Interviewer: The target is carbonic anhydrase from Bacteroidota: MDAQEALKILKEGNERFVAGELKHPHTSNTRRDNLTESQHPFAVVLSCADSRVVPELIFDQGLGDLFVIRVAGNIAKDKVLGSMEYAVKFLNSKLIIVLGHESCGAVGASLGDSDPGGHIGAIIEKIKPAVYMAKRMPGDHLTNAIQVNAQLVSEEIKEAKPILNEAVKHGGLEVISAYYELATGKVKFFD

The starting minibinder is: QNIYDEGNGVVLVVPFTPRLLRLERLAREAGERFRKQGLDAHAFRFYVNDVEYLAFPVHVKEATPEQLREIEEFKEEARKLL

Predicted complex (target, then binder):
């Protein structure tokens, strides 16, 4: 399955989610049993860990369909990049979606200068470049920062040497950022 | 201003036009050099509100004096191309 075929499946699944017409594919005991030896996810989704953002529901996909990575602010550091490399290199996934979302708490926490303590600072530091780029743009600051962050993370993934950048250049991998609207259920793709 | 300081780093954000292709190349080359040094720096284009932007954020919490000098050199050259 190439990247554009994978993207079409995700768009159609999201249309079902928005319409309240979920099919809940690939959830049977037979499907679960058939996956005991291997997995073949057709797409990777990096999303926020926000409890309202559930990629399999949003895209109406089931067991073994998606390789899902969830982290606050949908940011990509070494372990997230390594997880993506695994899916691309060993599982032959040809599509990565970076899914930002409406009212993201991690991006919201990054707009100001507060220091929440602990390890939260590492998340904020990774998001700050997107906040700085969005700061002087017209429109809603939080919304702009969320969308810029997803697009910045997509670029970081495309340039990650040696596996992801080569897969984009020569391996048919596509990396697409997107924005999930909590209010409507709709996913806007920046393609 | 299309180039400004944020913390110890720099942000370039400008509505993209084809006249900025040389600036984009300069930023992509600088980004590669900074990333080889471990800095988080990526030159790219993005869309917000149907406007395409050329962007180059260089976020630096703890920069060496050499890295700060390279950032200043980038700013100087980039201003010539704006």
């Amino acid at each position: 399955m190439d990247a554009q075929e994978a993207l079409k499946i995700l768009k159609e699944g999201n249309e079902r989610f928005v319409a309240g017409e979920l099919k809940h594919p690939h959830t049977s005991n037979t499907r679960r049993d058939n996956l005991t030896e291997s997995q073949h996810p057709f797409a990777v989704v990096l999303s926020c860990a926000d409890s309202r953002v559930v990629p399999e529901l949003i895209f109406d996909q089931g067991l073994g369909d998606l390789f899902v990575i969830r982290v606050a602010g949908n940011i990509a550091k070494d372990k997230v990049l390594g997880s993506m490399e695994y899916a691309v290199k060993f599982l032959n996934s040809k599509l990565i979606i970076v899914l930002g979302h409406e009212s993201c708490g991690a991006v919201g926490a990054s707009l100001g200068d507060s220091d929440p303590g602990g390890h939260i600072g590492a998340i904020i530091e990774k998001i700050k470049p997107a906040v700085y780029m969005a700061k002087r743009m017209p429109g809603d600051h939080l919304t702009n920062a969320i969308q810029v962050n997803a697009q910045l993370v997509s670029e970081e993934i495309k340039e990650a040497k040696p596996i992801l950048n080569e897969a984009v250049k020569h391996g048919g991998l596509e990396v697409i950022s997107a924005y999930y609207e909590l209010a409507t259920g709709k996913v806007k793709f920046f393609d | 201003q299309n180039i400004y300081d944020e913390g110890n780093g720099v942000v370039l954000v400008v509505p993209f036009t084809p006249r900025l292709l040389r600036l984009e190349r300069l930023a992509r080359e600088a980004g590669e050099r900074f990333r080889k040094q471990g800095l988080d720096a990526h030159a790219f284009r993005f869309y917000v509100n149907d406007v395409e932007y050329l962007a180059f954020p260089v976020h630096v919490k703890e920069a060496t004096p050499e890295q700060l000098r390279e950032i200043e050199e980038f700013k100087e050259e980039a201003r010539k191309l704006l």

Designer: Every structure and binding effect here is computed, not measured.

Interviewer: The first trial is Val11Ile, in the binder's second strand. What happens?

Designer: Valine rests against target Tyr132 and Met133, and the change is predicted to be harmless. Isoleucine keeps both contacts, suggesting room for its extra methyl group. The starting design remains the template, which only an improvement replaces.

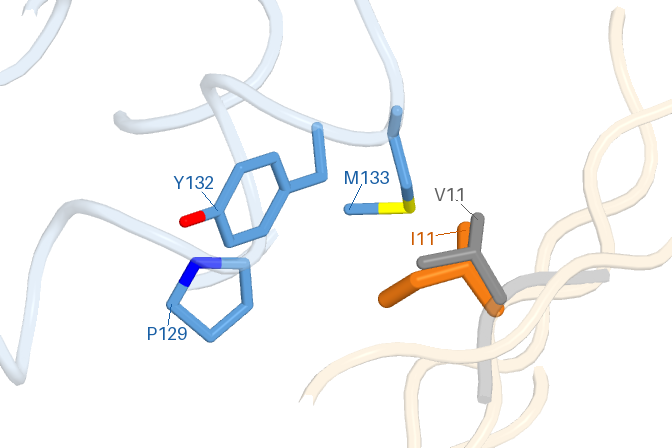
Val11Ile, old side chain gray and new orange, with target Pro129, Tyr132 and Met133 in blue. Here and below, any dashes link polar atoms that lie close in one sampled model; only those that persist from model to model count as bonds in the text.

Interviewer: What about Ala43Tyr?

Designer: This loop alanine grazes target Glu155. The variant is a poorer predicted binder. Tyrosine only brushes target Glu155 and Glu159, while binder Asp40 loses its salt bridge to target Lys126, so the bulk may disturb the loop.

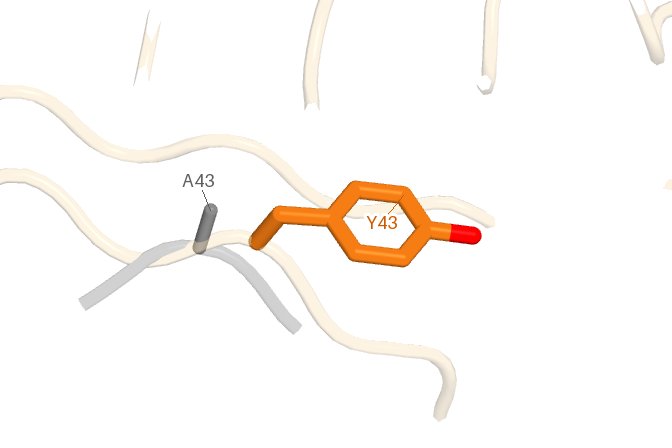
Ala43Tyr in close-up.

Interviewer: And Phe46Tyr, in the third strand?

Designer: Phenylalanine nestles against target Met137, Val148 and Gln151. With tyrosine, the design is far less likely to bind, by the model. The ring trades those partners for target Met133, and binder Tyr47 loses its backbone hydrogen bond to target Gln151. A hydroxyl probably fits badly in this largely nonpolar patch.

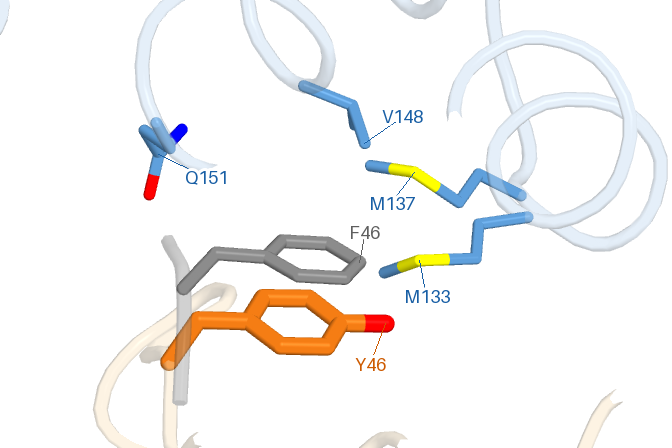
Phe46Tyr with target Met133, Met137, Val148 and Gln151.

Interviewer: How does Val48His fare, further along that strand?

Designer: Valine touches target Met137 and Asn144. Predicted binding stays about level. Histidine keeps the methionine contact and hydrogen-bonds to the backbone of target Pro138, but losses elsewhere may offset that.

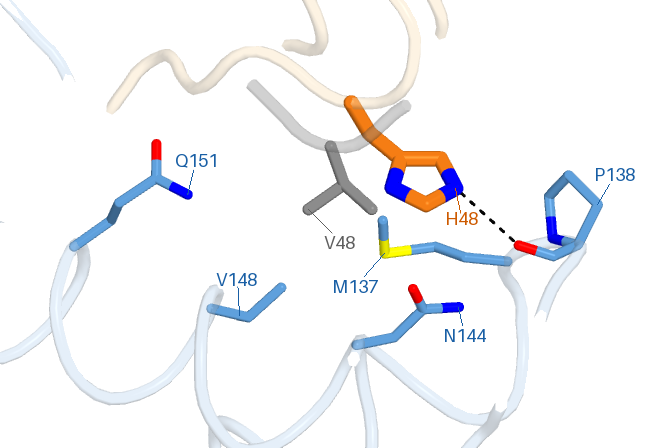
Val48His with target Met137, Pro138 and Asn144.

Interviewer: What does Tyr53Val do?

Designer: This fourth-strand tyrosine leans on target Met137, and replacing it is predicted to be harmful. Valine makes no lasting target contact, probably being too short to reach the methionine.

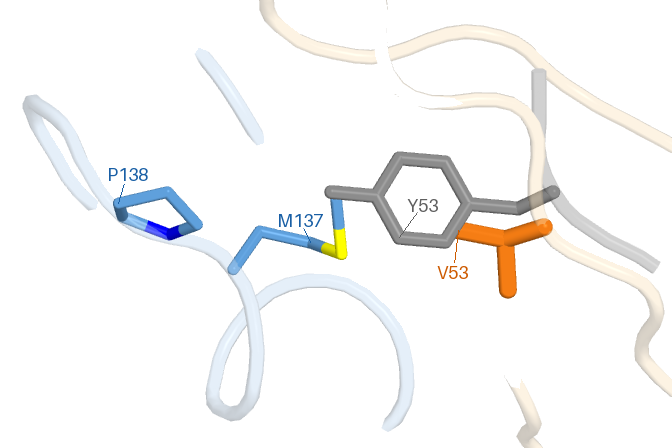
Tyr53Val with target Met137 and Pro138.

Interviewer: And Ala55Tyr, on the same strand?

Designer: Alanine just reaches target Met133. The variant is a much poorer predicted binder. Tyrosine presses against that methionine, but the binder shifts, and its Glu6 loses target Tyr132 and Lys135. There seems to be too little room for a ring.

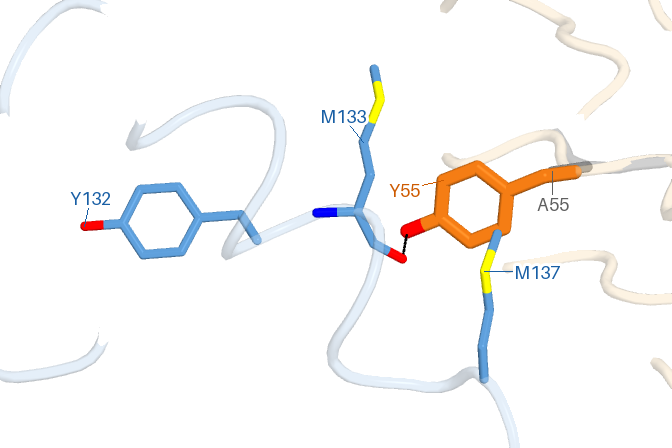
Ala55Tyr, the old binder overlaid on the new pose, with target Tyr132, Met133 and Met137.

Interviewer: What comes of Tyr47Ile, in the third strand?

Designer: Tyrosine hydrogen-bonds to target Gln151 through its backbone. The change is predicted to be helpful and enters the template. Isoleucine keeps the same bond, so contacts don't explain the gain. Its beta-branched side chain may favor the strand's shape.

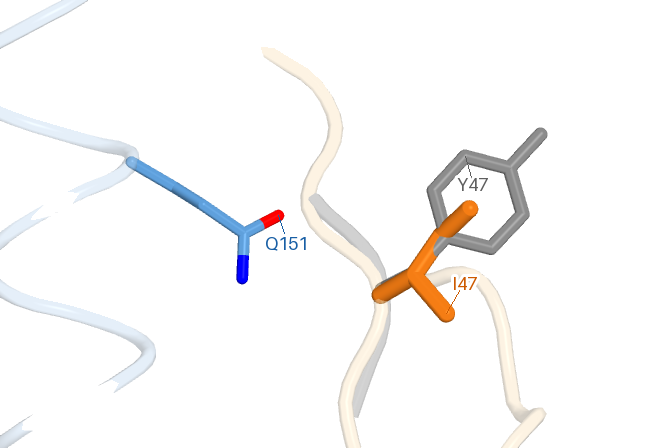
Tyr47Ile with target Gln151.

Interviewer: How about nearby Arg45Ala?

Designer: Arginine only skims target Gln151. By the model, the variant is less likely to bind than the template. Alanine skims the same residue, and the contacts leave the decline unexplained.

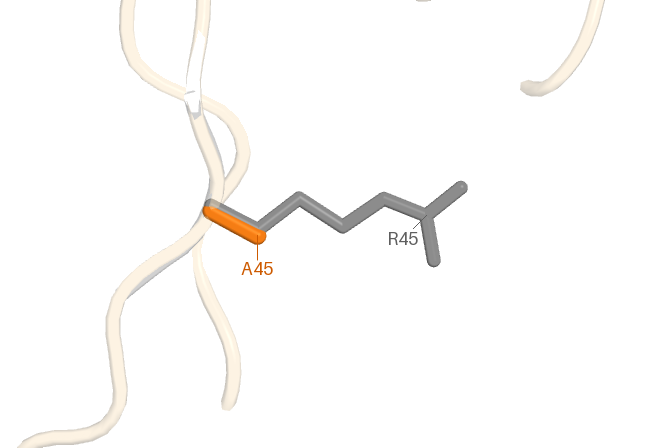
Arg45Ala in close-up.

Interviewer: And Arg45Tyr?

Designer: Replacing that same lightly engaged arginine is predicted to be very harmful. Tyrosine hardly meets target Gln151, while binder Arg35 and Asp40 lose their salt bridges to target Glu159 and Lys126. Both trials suggest that arginine supports the interface indirectly.

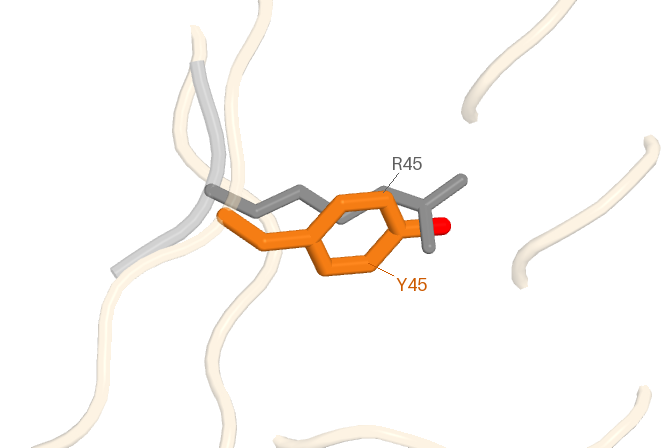
Arg45Tyr in close-up.

Interviewer: What happens with Tyr4Phe, in the first strand?

Designer: Tyrosine lies against target Arg136 and hydrogen-bonds to the backbone of target Tyr132. Removing its hydroxyl is predicted to be harmless. Phenylalanine keeps only the arginine contact, so the bond appears dispensable.

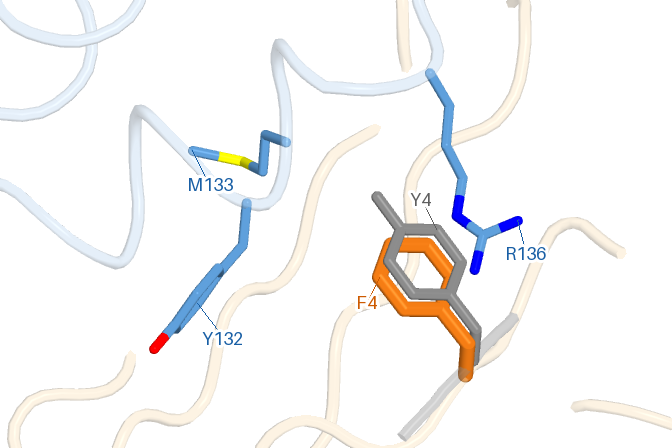
Tyr4Phe with target Tyr132, Met133 and Arg136.

Interviewer: And with Asn49Ser?

Designer: In the template, this loop asparagine hydrogen-bonds to target Asn144. The variant is about as likely to bind, by the model. The shorter serine has no stable target contact, suggesting that the bond adds little, perhaps because water can replace it.

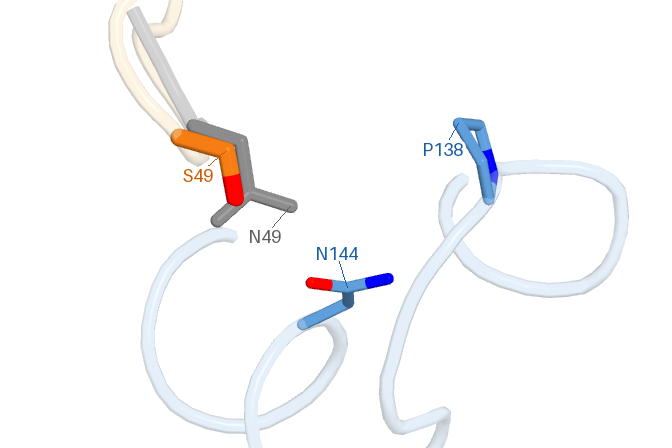
Asn49Ser with target Pro138 and Asn144.

Interviewer: What about Lys36Asp, in the binder's first helix?

Designer: Lysine has no consistent target partner. Reversing its charge gives a better predicted binder, which becomes the template. Aspartate forms a salt bridge with target Lys161, plausibly turning repulsion between lysines into attraction.

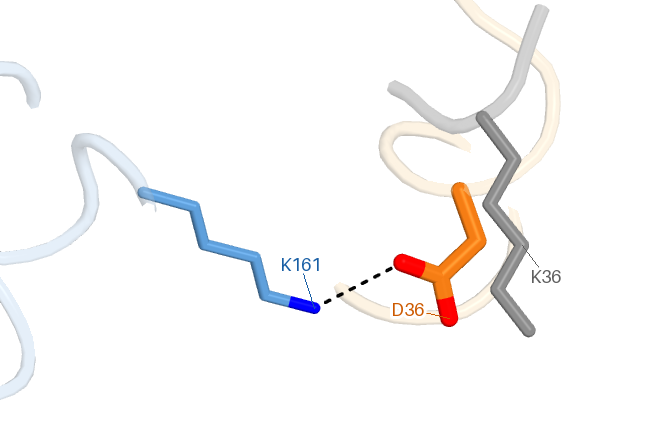
Lys36Asp with target Lys161.

Interviewer: How does Val48Tyr fare?

Designer: Valine still touches target Met137 and Asn144. This change is predicted to be strongly harmful. Tyrosine keeps both and hydrogen-bonds to that asparagine, but binder Asn49 loses its own bond there, and binder Asp36 loses its salt bridge. Since histidine is tolerated, tyrosine's greater length may be the trouble.

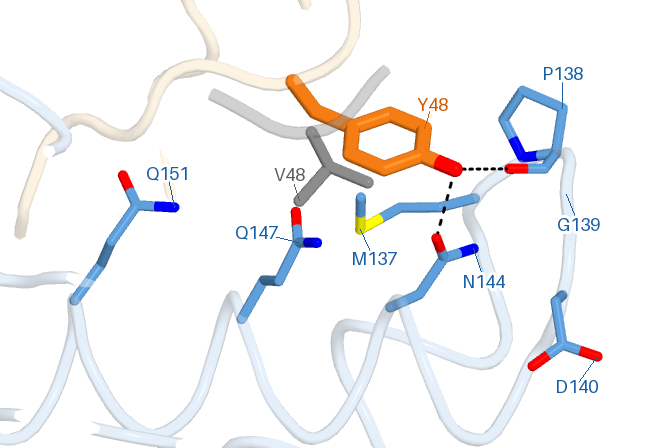
Val48Tyr with target Met137, Pro138, Asn144 and Gln147.

Interviewer: What does Gly9Trp do, in the second strand?

Designer: Glycine makes no sustained target contact. With tryptophan, the design is more likely to bind, by the model, and becomes the template. The new residue lies against target Pro129 and Tyr132 and hydrogen-bonds to the backbone of target Glu125, a residue that binder Asn8 now also engages. The broad ring probably covers previously unused surface.

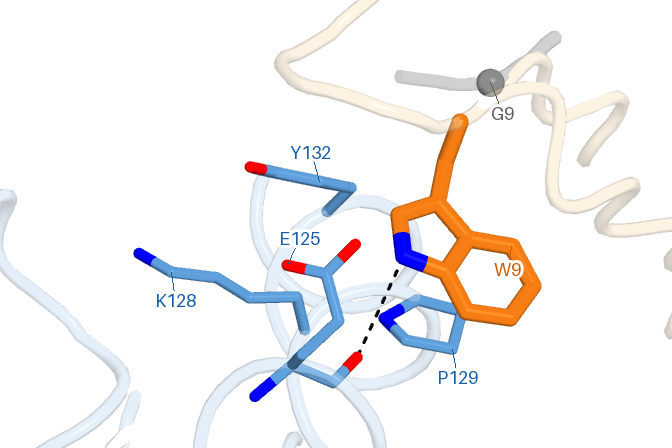
Gly9Trp with target Glu125, Lys128, Pro129 and Tyr132.

Interviewer: And Val13Leu, on that strand?

Designer: Valine sits against target Met133 and Arg136. The variant is a comparable predicted binder. Leucine keeps both partners, so either aliphatic side chain seems to serve.

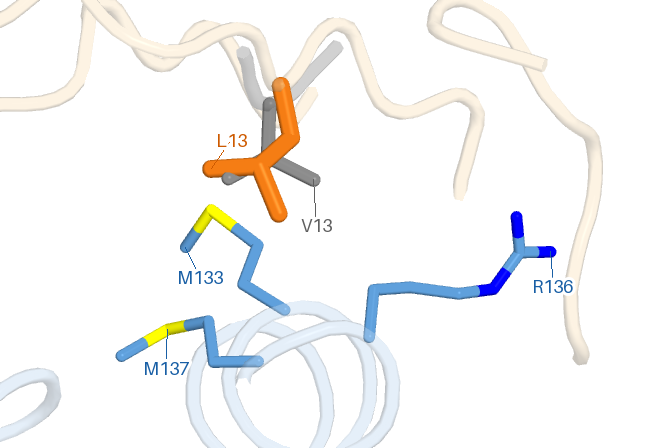
Val13Leu with target Met133, Arg136 and Met137.

Interviewer: What comes of Asp40Asn?

Designer: This loop aspartate pairs with target Lys126 but lies near the like-charged target Glu156. Neutralizing it is predicted to be harmless. Asparagine only grazes both, so lost attraction and relieved repulsion may cancel.

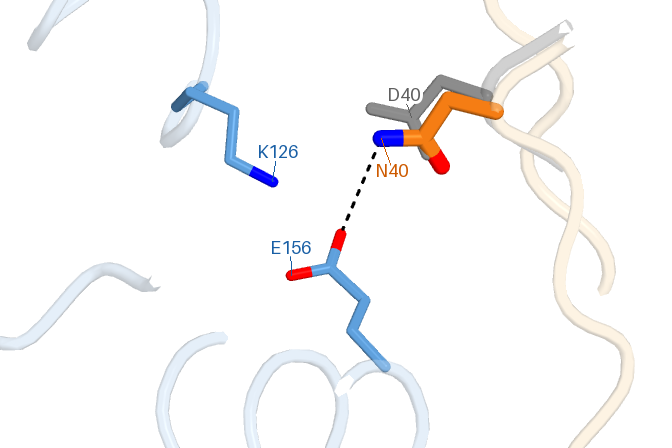
Asp40Asn with target Lys126 and Glu156.

Interviewer: How about Tyr4Trp?

Designer: In this template, tyrosine simply rests on target Arg136. Predicted binding hardly moves. Tryptophan rests there too, as phenylalanine does, suggesting that any of these rings suffices.

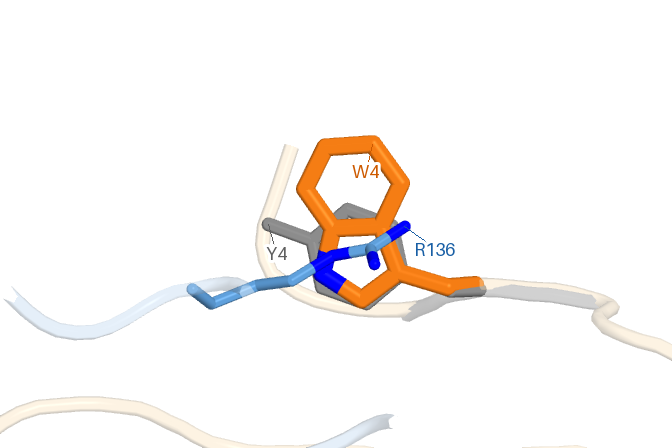
Tyr4Trp with target Arg136.

Interviewer: And Lys61Gly?

Designer: This loop lysine brushes target Glu125, and removing its side chain is predicted to be harmless. Glycine holds no target contact, so the lysine probably contributes little.

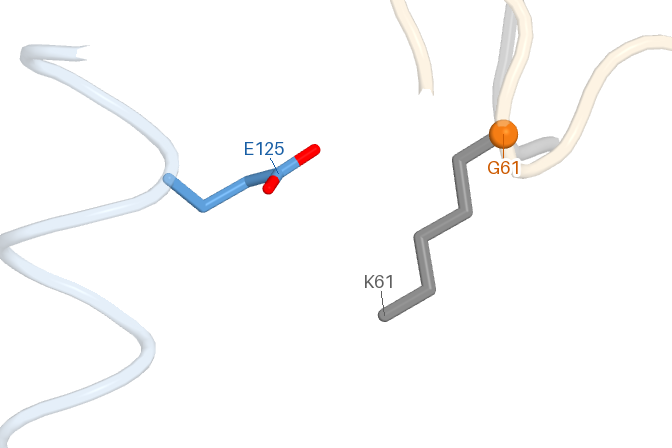
Lys61Gly with target Glu125.

Interviewer: Which design comes out best overall?

Designer: The template carrying Gly9Trp + Lys36Asp + Tyr47Ile, a far better predicted binder than the start: QNIYDEGNWVVLVVPFTPRLLRLERLAREAGERFRDQGLDAHAFRFIVNDVEYLAFPVHVKEATPEQLREIEEFKEEARKLL

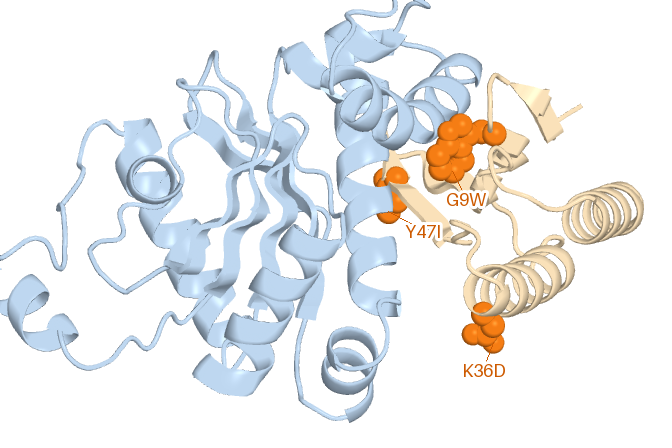
The final complex, target pale blue and binder pale orange, with the side chains of Gly9Trp + Lys36Asp + Tyr47Ile as orange spheres.

Interviewer: So what does this target want from a binder?

Designer: The predictions favor a largely nonpolar sheet laid over target Met133, Met137, Val148 and Leu152. On the binder, that means Phe46 and a long aromatic side chain at 53, alongside the untested Phe44, with small alanine at 55. Positions 11 and 13 accept aliphatic side chains, 48 takes valine or histidine, and 4 takes various rings. Trp9 extends the cover to target Pro129 and Tyr132, and isoleucine is preferred to tyrosine at 47, whose backbone bonds to target Gln151.

Around this core, the predictions favor complementary charges, notably binder Asp36 opposite target Lys161. They argue against tyrosine at binder positions 43, 46, 48 and 55, against shortening Tyr53, and against replacing Arg45, even though it hardly meets the target.